The target is a bacterial mannose-1-phosphate guanylyltransferase: MVYAVVMAGGKGTRLWPQSRENAPKQLWNILDGKSMLQNTVERVAPIIPPEQVLVITGKHLYQPICEQLPQVPPKNIIVEPMGRSTAPCVGLAALYVNDPEACMAILPSDHVIQNPTEFQRLLRVAIDVASQGENLVTFGITPHAPETGFGYIQRGEKIGPEVYTVRKFTEKPDLPTAQHFVNSGEYYWNSGMFVWKVATILTMIDRYMPGLSQGLLRIQPVLDTPEAQSVITEVFEGLDAVSIDYGIMEKAERTFVVPGAFGWSDVGSWAALPDVWTTNQEGNTCRGEVMTLDSTGNIVYSDSGLTALIGVEQIIVVRVQNAVLVCHRDQAQRVKEIVDELERKGLTDYL

The starting design is an 87-residue minibinder: SKKKKLAKLFKELVKEQEEAIKEFEKEESEDRYEKFQETRLILFLIFFKIRKFSKKFGSKEFEEFREKLAELAEKSVEVGQKYEKKR

Structure prediction before any mutation:
């Protein structure tokens, strides 16, 4: 038995002004009529049927997610009462799977994978490794650039045709270090995707995160009762926010990486859209009604009306609802700073 | 019957965990802490198995196990928090 656990609670602030509190990145129809959430569920369907898909999300997103995923049983859309990062999310999901021998595939809801067939092939490899023991498996993305915003995984010993042990995790290296990692051929980008058995992750949580293990033990007996949500809320109020990477993967001894190149993008900013949208011969990546004259290397999205560019290069122009974003393509990561400033000033009409 | 034997086995397993929790509460030591940690994992597994066989137990017997496991979970958290703060 294999279950997918789709983590759908993120906000995606670097895609502001398209992403908003009630319309986060994973629900946006970025892929020609389907959201990244819908594509995530459809991508695994040949291996993991919708009845075996769990979606973990916040209360305010429950109804929109149910509407986007009619094939997923509503009982499988699970409300996390507050964000506590990925380790508590994964632990709660393990209780809902309710089968210690089942495998869990942990998937972000807001990534793009352009070669789903290759991903599916490697997912089967990861499931096989996870099923054979207390093995924590992750996917390593073959890097094509010295990205400093990603975590890196150093492979260790080869244990199968497409499986290595993990020697080391490294967070966000400087540029010279990232270039060395890429040149060595021994490093992969950390994808944030994982595969393990329910029993395995509960064992790891008990060993490395005893506070979380205690909380889960309180939740399990009441999960099918009217008291479940109140107990989950009480437990989450007392938890630290800890990622599965920091809390478990960086500490565990039996960690494995499956390397792959399946067109993965975390769509971390507007600058990533050329990876997933068609770029024209002038090097402009455009959606909506867009006209350009003497303009190259731009990224343009407009939800209504005409957007015209004359004599500009390497900028991002996004027109959505009540906001227009204009920034240099190299500054796309700083869009979060605008969101932070809007929050600080109480300008919530734009959040 | 097979149903009665299975229910008796689960009751014995639950009681063993209860005793291990009580023994750790009486004398909190690192030697006993490892066994205490194992009780949490065993309780997770016992409940998964009880739920898997719930139709064989009947609803009354399942509720009795659930209530006992919830009671033990609360006790385990109380005992564990006391010791694990010190570590």
């Amino acid at each position: 038995m294999v279950y997918a656990v789709v983590m759908a609670g993120g906000k995606g602030t670097r895609l502001w002004p398209q992403s908003r509190e009630n319309a986060p990145k994973q629900l946006w129809n970025i892929l020609d009529g389907k959201s990244m959430l819908q594509n995530t569920v459809e991508r695994v369907a040949p291996i993991i049927p919708p009845e075996q898909v769990l979606v973990i999300t916040g209360k305010h997103l429950y109804q929109p997610i149910c509407e986007q995923l009619p094939q997923v049983p509503p009982k499988n859309i699970i409300v996390e009462p507050m964000g506590r990062s990925t380790a508590p999310c994964v632990g709660l999901a393990a209780l809902y799977v309710n089968d210690p021998e089942a495998c869990m595939a942990i998937l972000p809801s807001d990534h793009v994978i352009q070669n789903p067939t290759e991903f599916q092939r490697l997912l089967r490899v990861a499931i096989d490794v996870a099923s054979q023991g207390e093995n924590l498996v992750t996917f390593g993305i073959t890097p094509h650039a010295p990205e400093t915003g990603f975590g890196y995984i150093q492979r260790g010993e080869k244990i199968g045709p497409e499986v290595y042990t993990v020697r080391k995790f490294t967070e966000k290296p400087d540029l010279p270090t990232a270039q060395h990692f890429v040149n060595s051929g021994e490093y992969y980008w950390n994808s944030g995707m994982f595969v393990w058995k329910v029993a395995t992750i509960l064992t790891m949580i008990d060993r490395y995160m005893p506070g979380l293990s205690q909380g889960l033990l309180r939740i399990q007996p009441v999960l099918d009762t009217p008291e479940a949500q109140s107990v989950i809320t009480e437990v989450f109020e007392g938890l630290d926010a800890v990622s599965i990477d920091y809390g478990i993967m960086e500490k565990a001894e039996r960690t494995f990486v499956v390397p792959g190149a399946f067109g993965w993008s975390d769509v971390g900013s507007w600058a990533a859209l050329p990876d997933v949208w068609t770029t024209n011969q002038e090097g402009n990546t455009c959606r909506g009604e867009v006209m350009t004259l003497d303009s190259t290397g731009n990224i343009v999205y407009s939800d209504s009306g005409l957007t015209a560019l004359i004599g500009v290069e390497q900028i991002i122009v996004v027109r959505v609802q009540n906001a227009v974003l204009v920034c240099h393509r190299d500054q796309a990561q700083r869009v979060k700073e605008i969101v932070d400033e809007l929050e600080r000033k109480g300008l919530t009409d734009y959040l | 019957s097979k149903k009665k034997k299975l229910a008796k086995l689960f009751k014995e397993l639950v009681k063993e965990q209860e005793e291990a929790i009580k023994e750790f509460e009486k004398e909190e030591s690192e030697d006993r802490y490892e066994k205490f940690q194992e009780t949490r994992l065993i309780l997770f597994l016992i409940f998964f198995k009880i739920r898997k066989f719930s139709k064989k137990f009947g609803s009354k017997e399942f509720e009795e196990f659930r209530e006992k496991l919830a009671e033990l979970a609360e006790k385990s958290v109380e005992v564990g928090q006391k010791y694990e703060k010190k570590r």

The binder's second and third helices lie against a mostly helical site. There the target offers hydrophobic side chains, including Leu95, Leu202, Leu217 and Pro221, among polar ones such as Asp206, Arg218 and Gln220. Its loops contribute Asn98, Asp99, Pro100 and Asp224. Every structure and effect on binding described here is computed, not measured.

The first candidate combines Leu69→Phe and Val77→Ile on the binder's third helix. Leu69 only grazes target Pro221, while Val77 rests against target Gln214 and Arg218. Does the pair do anything to binding at all?

Result: Yes, it strengthens predicted binding, and this candidate becomes the incumbent, the design on which further substitutions are made. Phe69 now packs against Pro221, and Ile77 keeps valine's partners. Larger hydrophobic side chains probably fill the interface better, though neither can be credited alone.

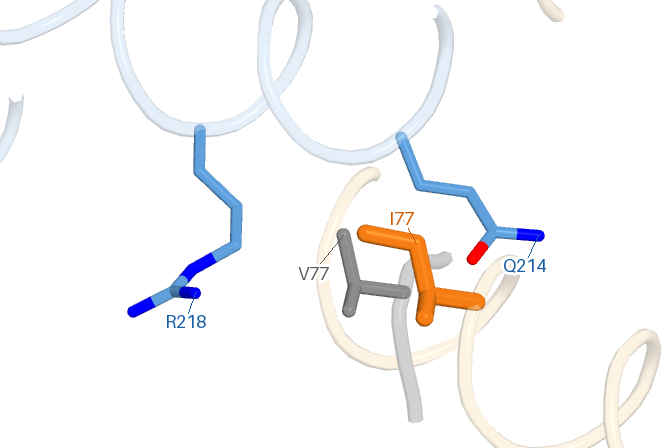
Val77→Ile beside target Gln214 and Arg218, with the old side chain gray, the new one orange and target residues blue. The close-ups each come from a single predicted structure, whose polar contacts are dashed; the text counts only contacts that most of the models share.

On the binder's second helix, Leu41 sits against target Thr203 and Asp206. Is Leu41→Gln an upgrade or a downgrade?

Result: A predicted downgrade, so leucine stays. Glutamine hydrogen-bonds to Thr203 but gives up leucine's packing, and one polar link is apparently poor compensation.

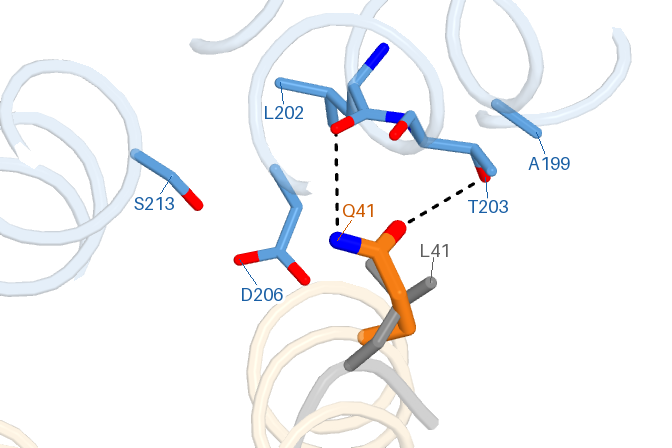
Leu41→Gln with target Leu202, Thr203 and Asp206.

Binder Glu74, on the third helix, forms a salt bridge with target Arg218. If Glu74→Arg were the only difference from the incumbent, would binding remain the same?

Result: Yes, it is predicted to stay about the same, and the incumbent stands. Arg74 makes no lasting contact with the target, which suggests that the salt bridge is dispensable.

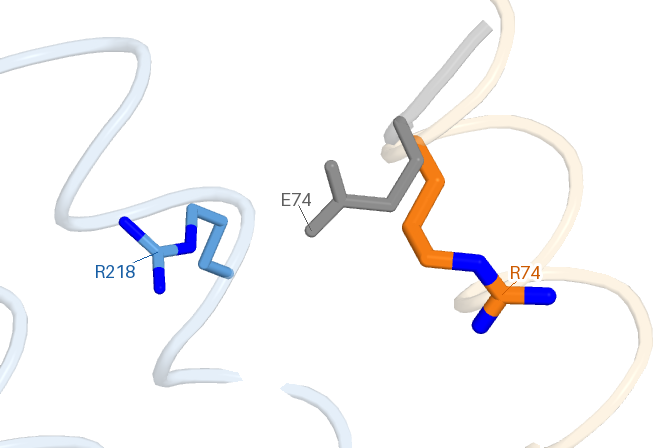
Glu74→Arg with target Arg218.

Glu74→Ile replaces the same partner of target Arg218 with a branched hydrophobic residue. Does it make the binder stickier?

Result: No, it is modelled as less sticky, so Glu74 remains. Isoleucine loses touch with the target, but so does arginine, so the missing bridge cannot be the whole story. Perhaps this position prefers a polar, helix-friendly side chain.

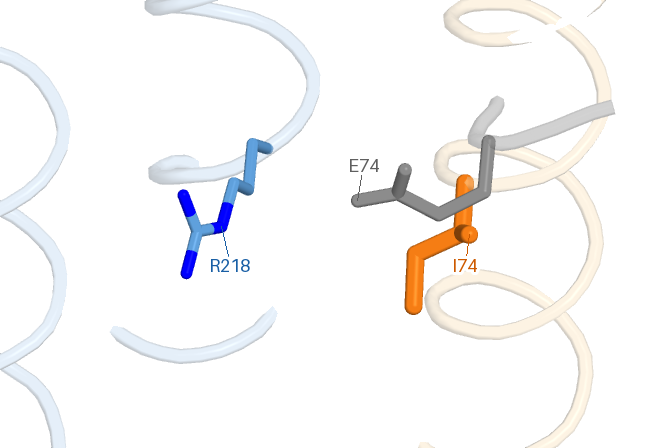
Glu74→Ile with target Arg218.

Binder Phe69 leans on target Pro221. Does adding a hydroxyl, through Phe69→Tyr, change binding at all?

Result: Not really. The prediction is neutral, and Phe69 is kept. Tyrosine still meets Pro221 and adds packing and a hydrogen bond with target Gln220. Binder Phe48 loses its own contact with Gln220, so gain and loss may cancel.

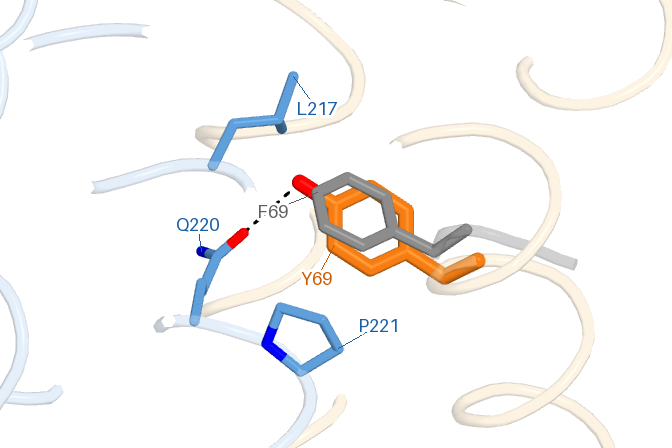
Phe69→Tyr with target Leu217, Gln220 and Pro221.

The next candidate pairs Arg51→Ala with Ala73→Ser. From the binder's second helix, Arg51 hydrogen-bonds to target Asn98 and the Leu95 backbone, touches Gln220 and Leu223, and forms a salt bridge with Asp224. Ala73, on the third helix, contacts target Leu217. Is this variant a step up or down?

Result: A large step down in predicted binding, and neither substitution is kept. Ala51 only brushes Asn98 and Gln220, Ser73 hardly meets Leu217, and binder Phe44 loses its backbone hydrogen bond to Gln220. Dismantling arginine's network is a plausible cause, but serine may share the blame.

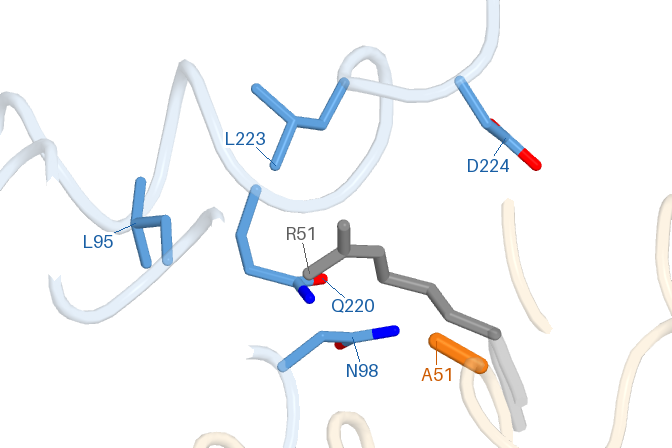
Arg51→Ala with target Leu95, Asn98, Gln220 and Asp224.

Binder Phe48, on the second helix, nestles among target Leu95, Asn98, Pro100, Leu202 and Gln220. With Phe48→Met as the only difference, would binding stay the same?

Result: No, it is predicted to increase, and this candidate becomes the incumbent. Met48 keeps most of the ring's partners, adds target Asp99 and Val198, and hydrogen-bonds through its backbone to Gln220. Binder Lys49 and Lys52 also gain contacts with target Pro100 and Asp99, respectively. A flexible hydrophobic chain may fit this pocket better than a rigid ring, letting the helix settle against the loop.

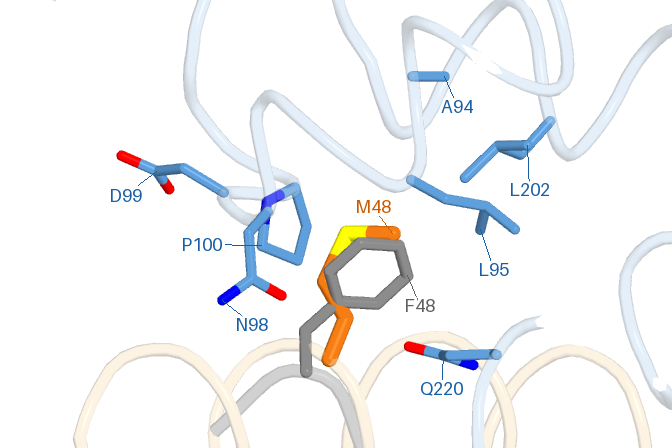
Phe48→Met with target Leu95, Asn98, Asp99, Pro100 and Leu202.

Phe44→Tyr and Arg51→Gln come together on the second helix. Binder Phe44 lies against target Leu95, Leu202, Leu216, Leu217 and Gln220, while Arg51 links target Leu95 and Asn98 to Gln220 and Asp224. Does the pair make the binder stickier?

Result: No, it is expected to be less sticky, and both are dropped. Tyr44 loses Leu95 and Leu216. Gln51 hydrogen-bonds to Gln220 and Asp224 but lacks the salt bridge and the links to Leu95 and Asn98. The cost could come from a hydroxyl among leucines, a shorter, uncharged residue at 51, or both.

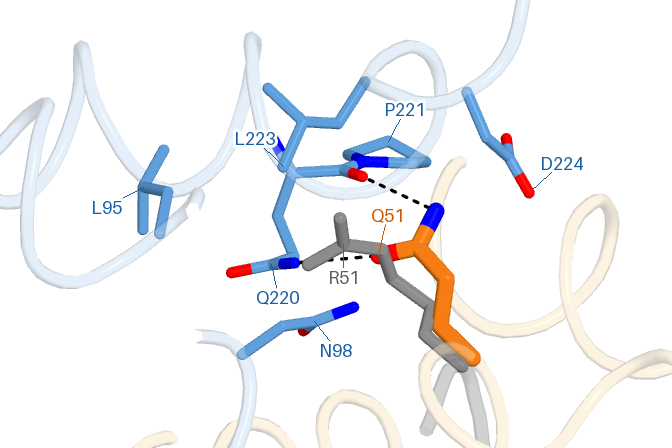
Arg51→Gln with target Leu95, Asn98, Gln220 and Asp224.

Binder Met48 occupies the pocket lined by target Leu95, Pro100, Val198 and Leu202. Does Met48→Arg have any effect on binding?

Result: Yes, it greatly weakens predicted binding, so methionine stays. Arginine hydrogen-bonds to the backbone of target Ala94, Leu95 and Val97, but no longer packs against Asn98, Asp99, Pro100 or Val198. The new bonds probably cannot repay the cost of burying a charge in a largely hydrophobic pocket.

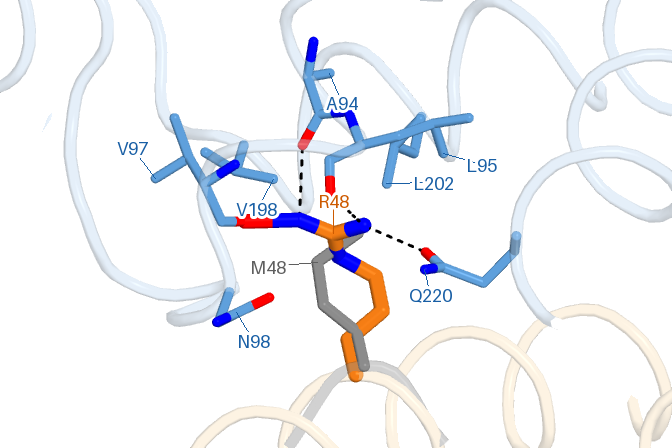
Met48→Arg with target Ala94, Leu95, Val97 and Leu202.

Leu41→Tyr puts an aromatic ring where the binder's leucine meets target Thr203 and Asp206. Is it an upgrade or a downgrade?

Result: Neither. It is a predicted sideways move, and Leu41 remains. Tyrosine preserves both contacts, reaches target Leu202 and adds hydrogen bonds. Taken with the glutamine result, this suggests that packing matters more here than hydrogen bonding.

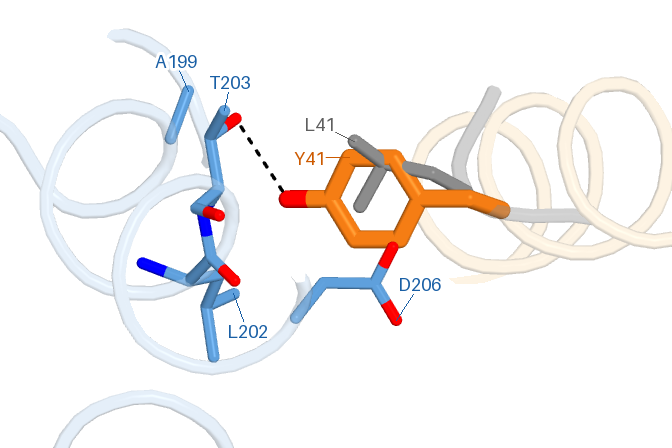
Leu41→Tyr with target Ala199, Leu202, Thr203 and Asp206.

Another candidate combines Arg40→Gln, on the second helix, with Phe69→Leu. Binder Arg40 touches target Leu217, and Phe69 touches both Leu217 and Pro221. If these were the only differences, would binding hold steady?

Result: No, computed binding decreases, and the incumbent stands. Gln40 still meets Leu217, whereas Leu69 trades both its partners for target Gln220. That fits a preference for a ring at 69, although losing the charge at 40 may also matter.

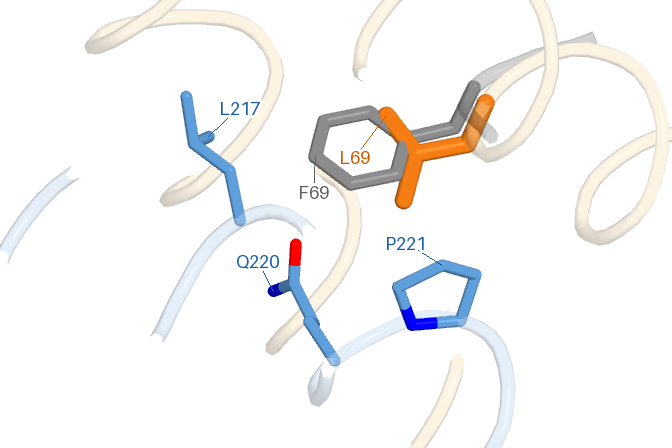
Phe69→Leu with target Leu217, Gln220 and Pro221.

Back at binder Leu41, which rests on target Thr203 and Asp206, does Leu41→Phe make for a stickier design?

Result: No, it is modelled as about equally sticky, so leucine is retained. Like tyrosine, phenylalanine keeps both partners and adds target Leu202, while binder Leu45 loses target Ala199. Extra bulk seems to be tolerated without being rewarded.

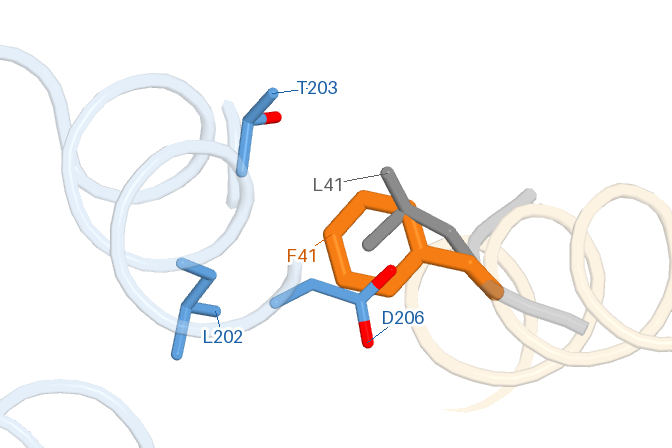
Leu41→Phe with target Leu202, Thr203 and Asp206.

Arg51→Glu reverses the charge of the binder residue that pairs with target Asp224 and hydrogen-bonds to Leu95, Asn98 and Gln220. Does it do anything to binding?

Result: Yes, it weakens predicted binding, and Arg51 stays. Glutamate keeps only a hydrogen bond to Gln220 and brings a negative charge close to Asp224. Lost contacts and repulsion probably both contribute.

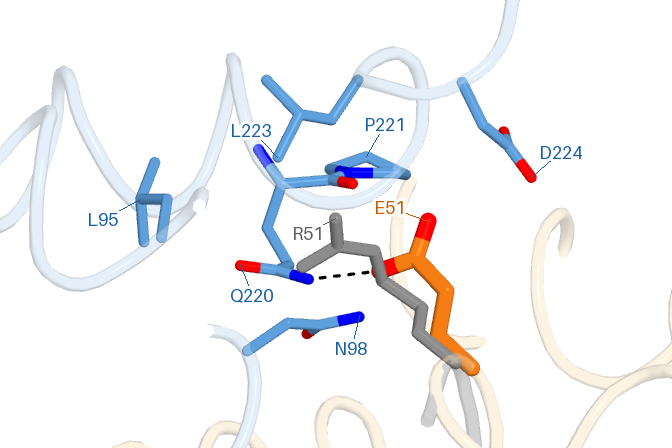
Arg51→Glu with target Leu95, Asn98, Gln220 and Asp224.

Binder Lys49, on the second helix, lies against target Pro100. Is Lys49→Leu an upgrade or a downgrade?

Result: Neither, according to the prediction, so lysine is kept. Leucine makes the same contact, suggesting that it depends on hydrocarbon surface more than on charge.

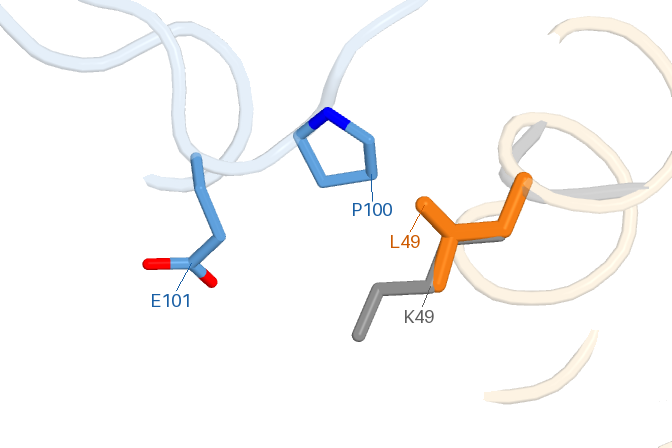
Lys49→Leu with target Pro100 and Glu101.

The best design overall carries Phe48→Met, Leu69→Phe and Val77→Ile: SKKKKLAKLFKELVKEQEEAIKEFEKEESEDRYEKFQETRLILFLIFMKIRKFSKKFGSKEFEEFREKFAELAEKSIEVGQKYEKKR

It is predicted to bind far better than the starting design, and its interface is modelled with confidence.

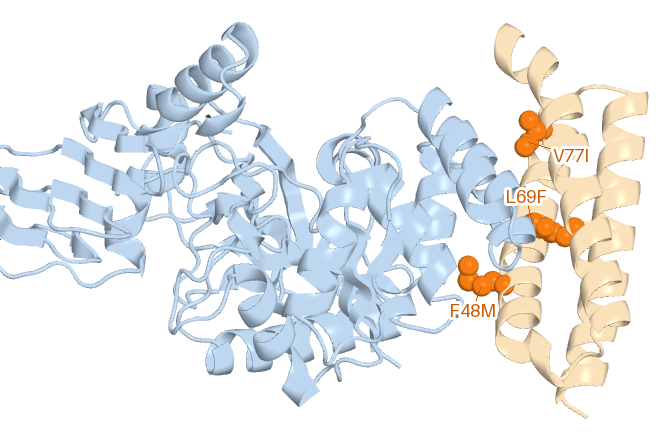
The final complex, with the target pale blue, the binder pale orange and the side chains that differ from the start as orange spheres.

Against this target, the predictions favor a hydrophobic core on the binder's second helix, with Phe44 against the target's leucines and a flexible Met48 in the pocket beside Pro100. Next to that core they favor Arg51, whose length and positive charge let it link target Asn98 and Asp224. Binder position 41 does best with a side chain that packs, and leucine, phenylalanine and tyrosine serve about equally. On the third helix, the favored combination is an aromatic ring at 69 against target Pro221, with Ile77 against target Gln214 and Arg218.

There is some freedom at binder position 49, which accepts lysine or leucine, and at 74, which accepts glutamate or arginine. The predictions argue against burying arginine at 48, reversing the charge at 51, placing isoleucine at 74, or giving up packing at 41 for a hydrogen bond.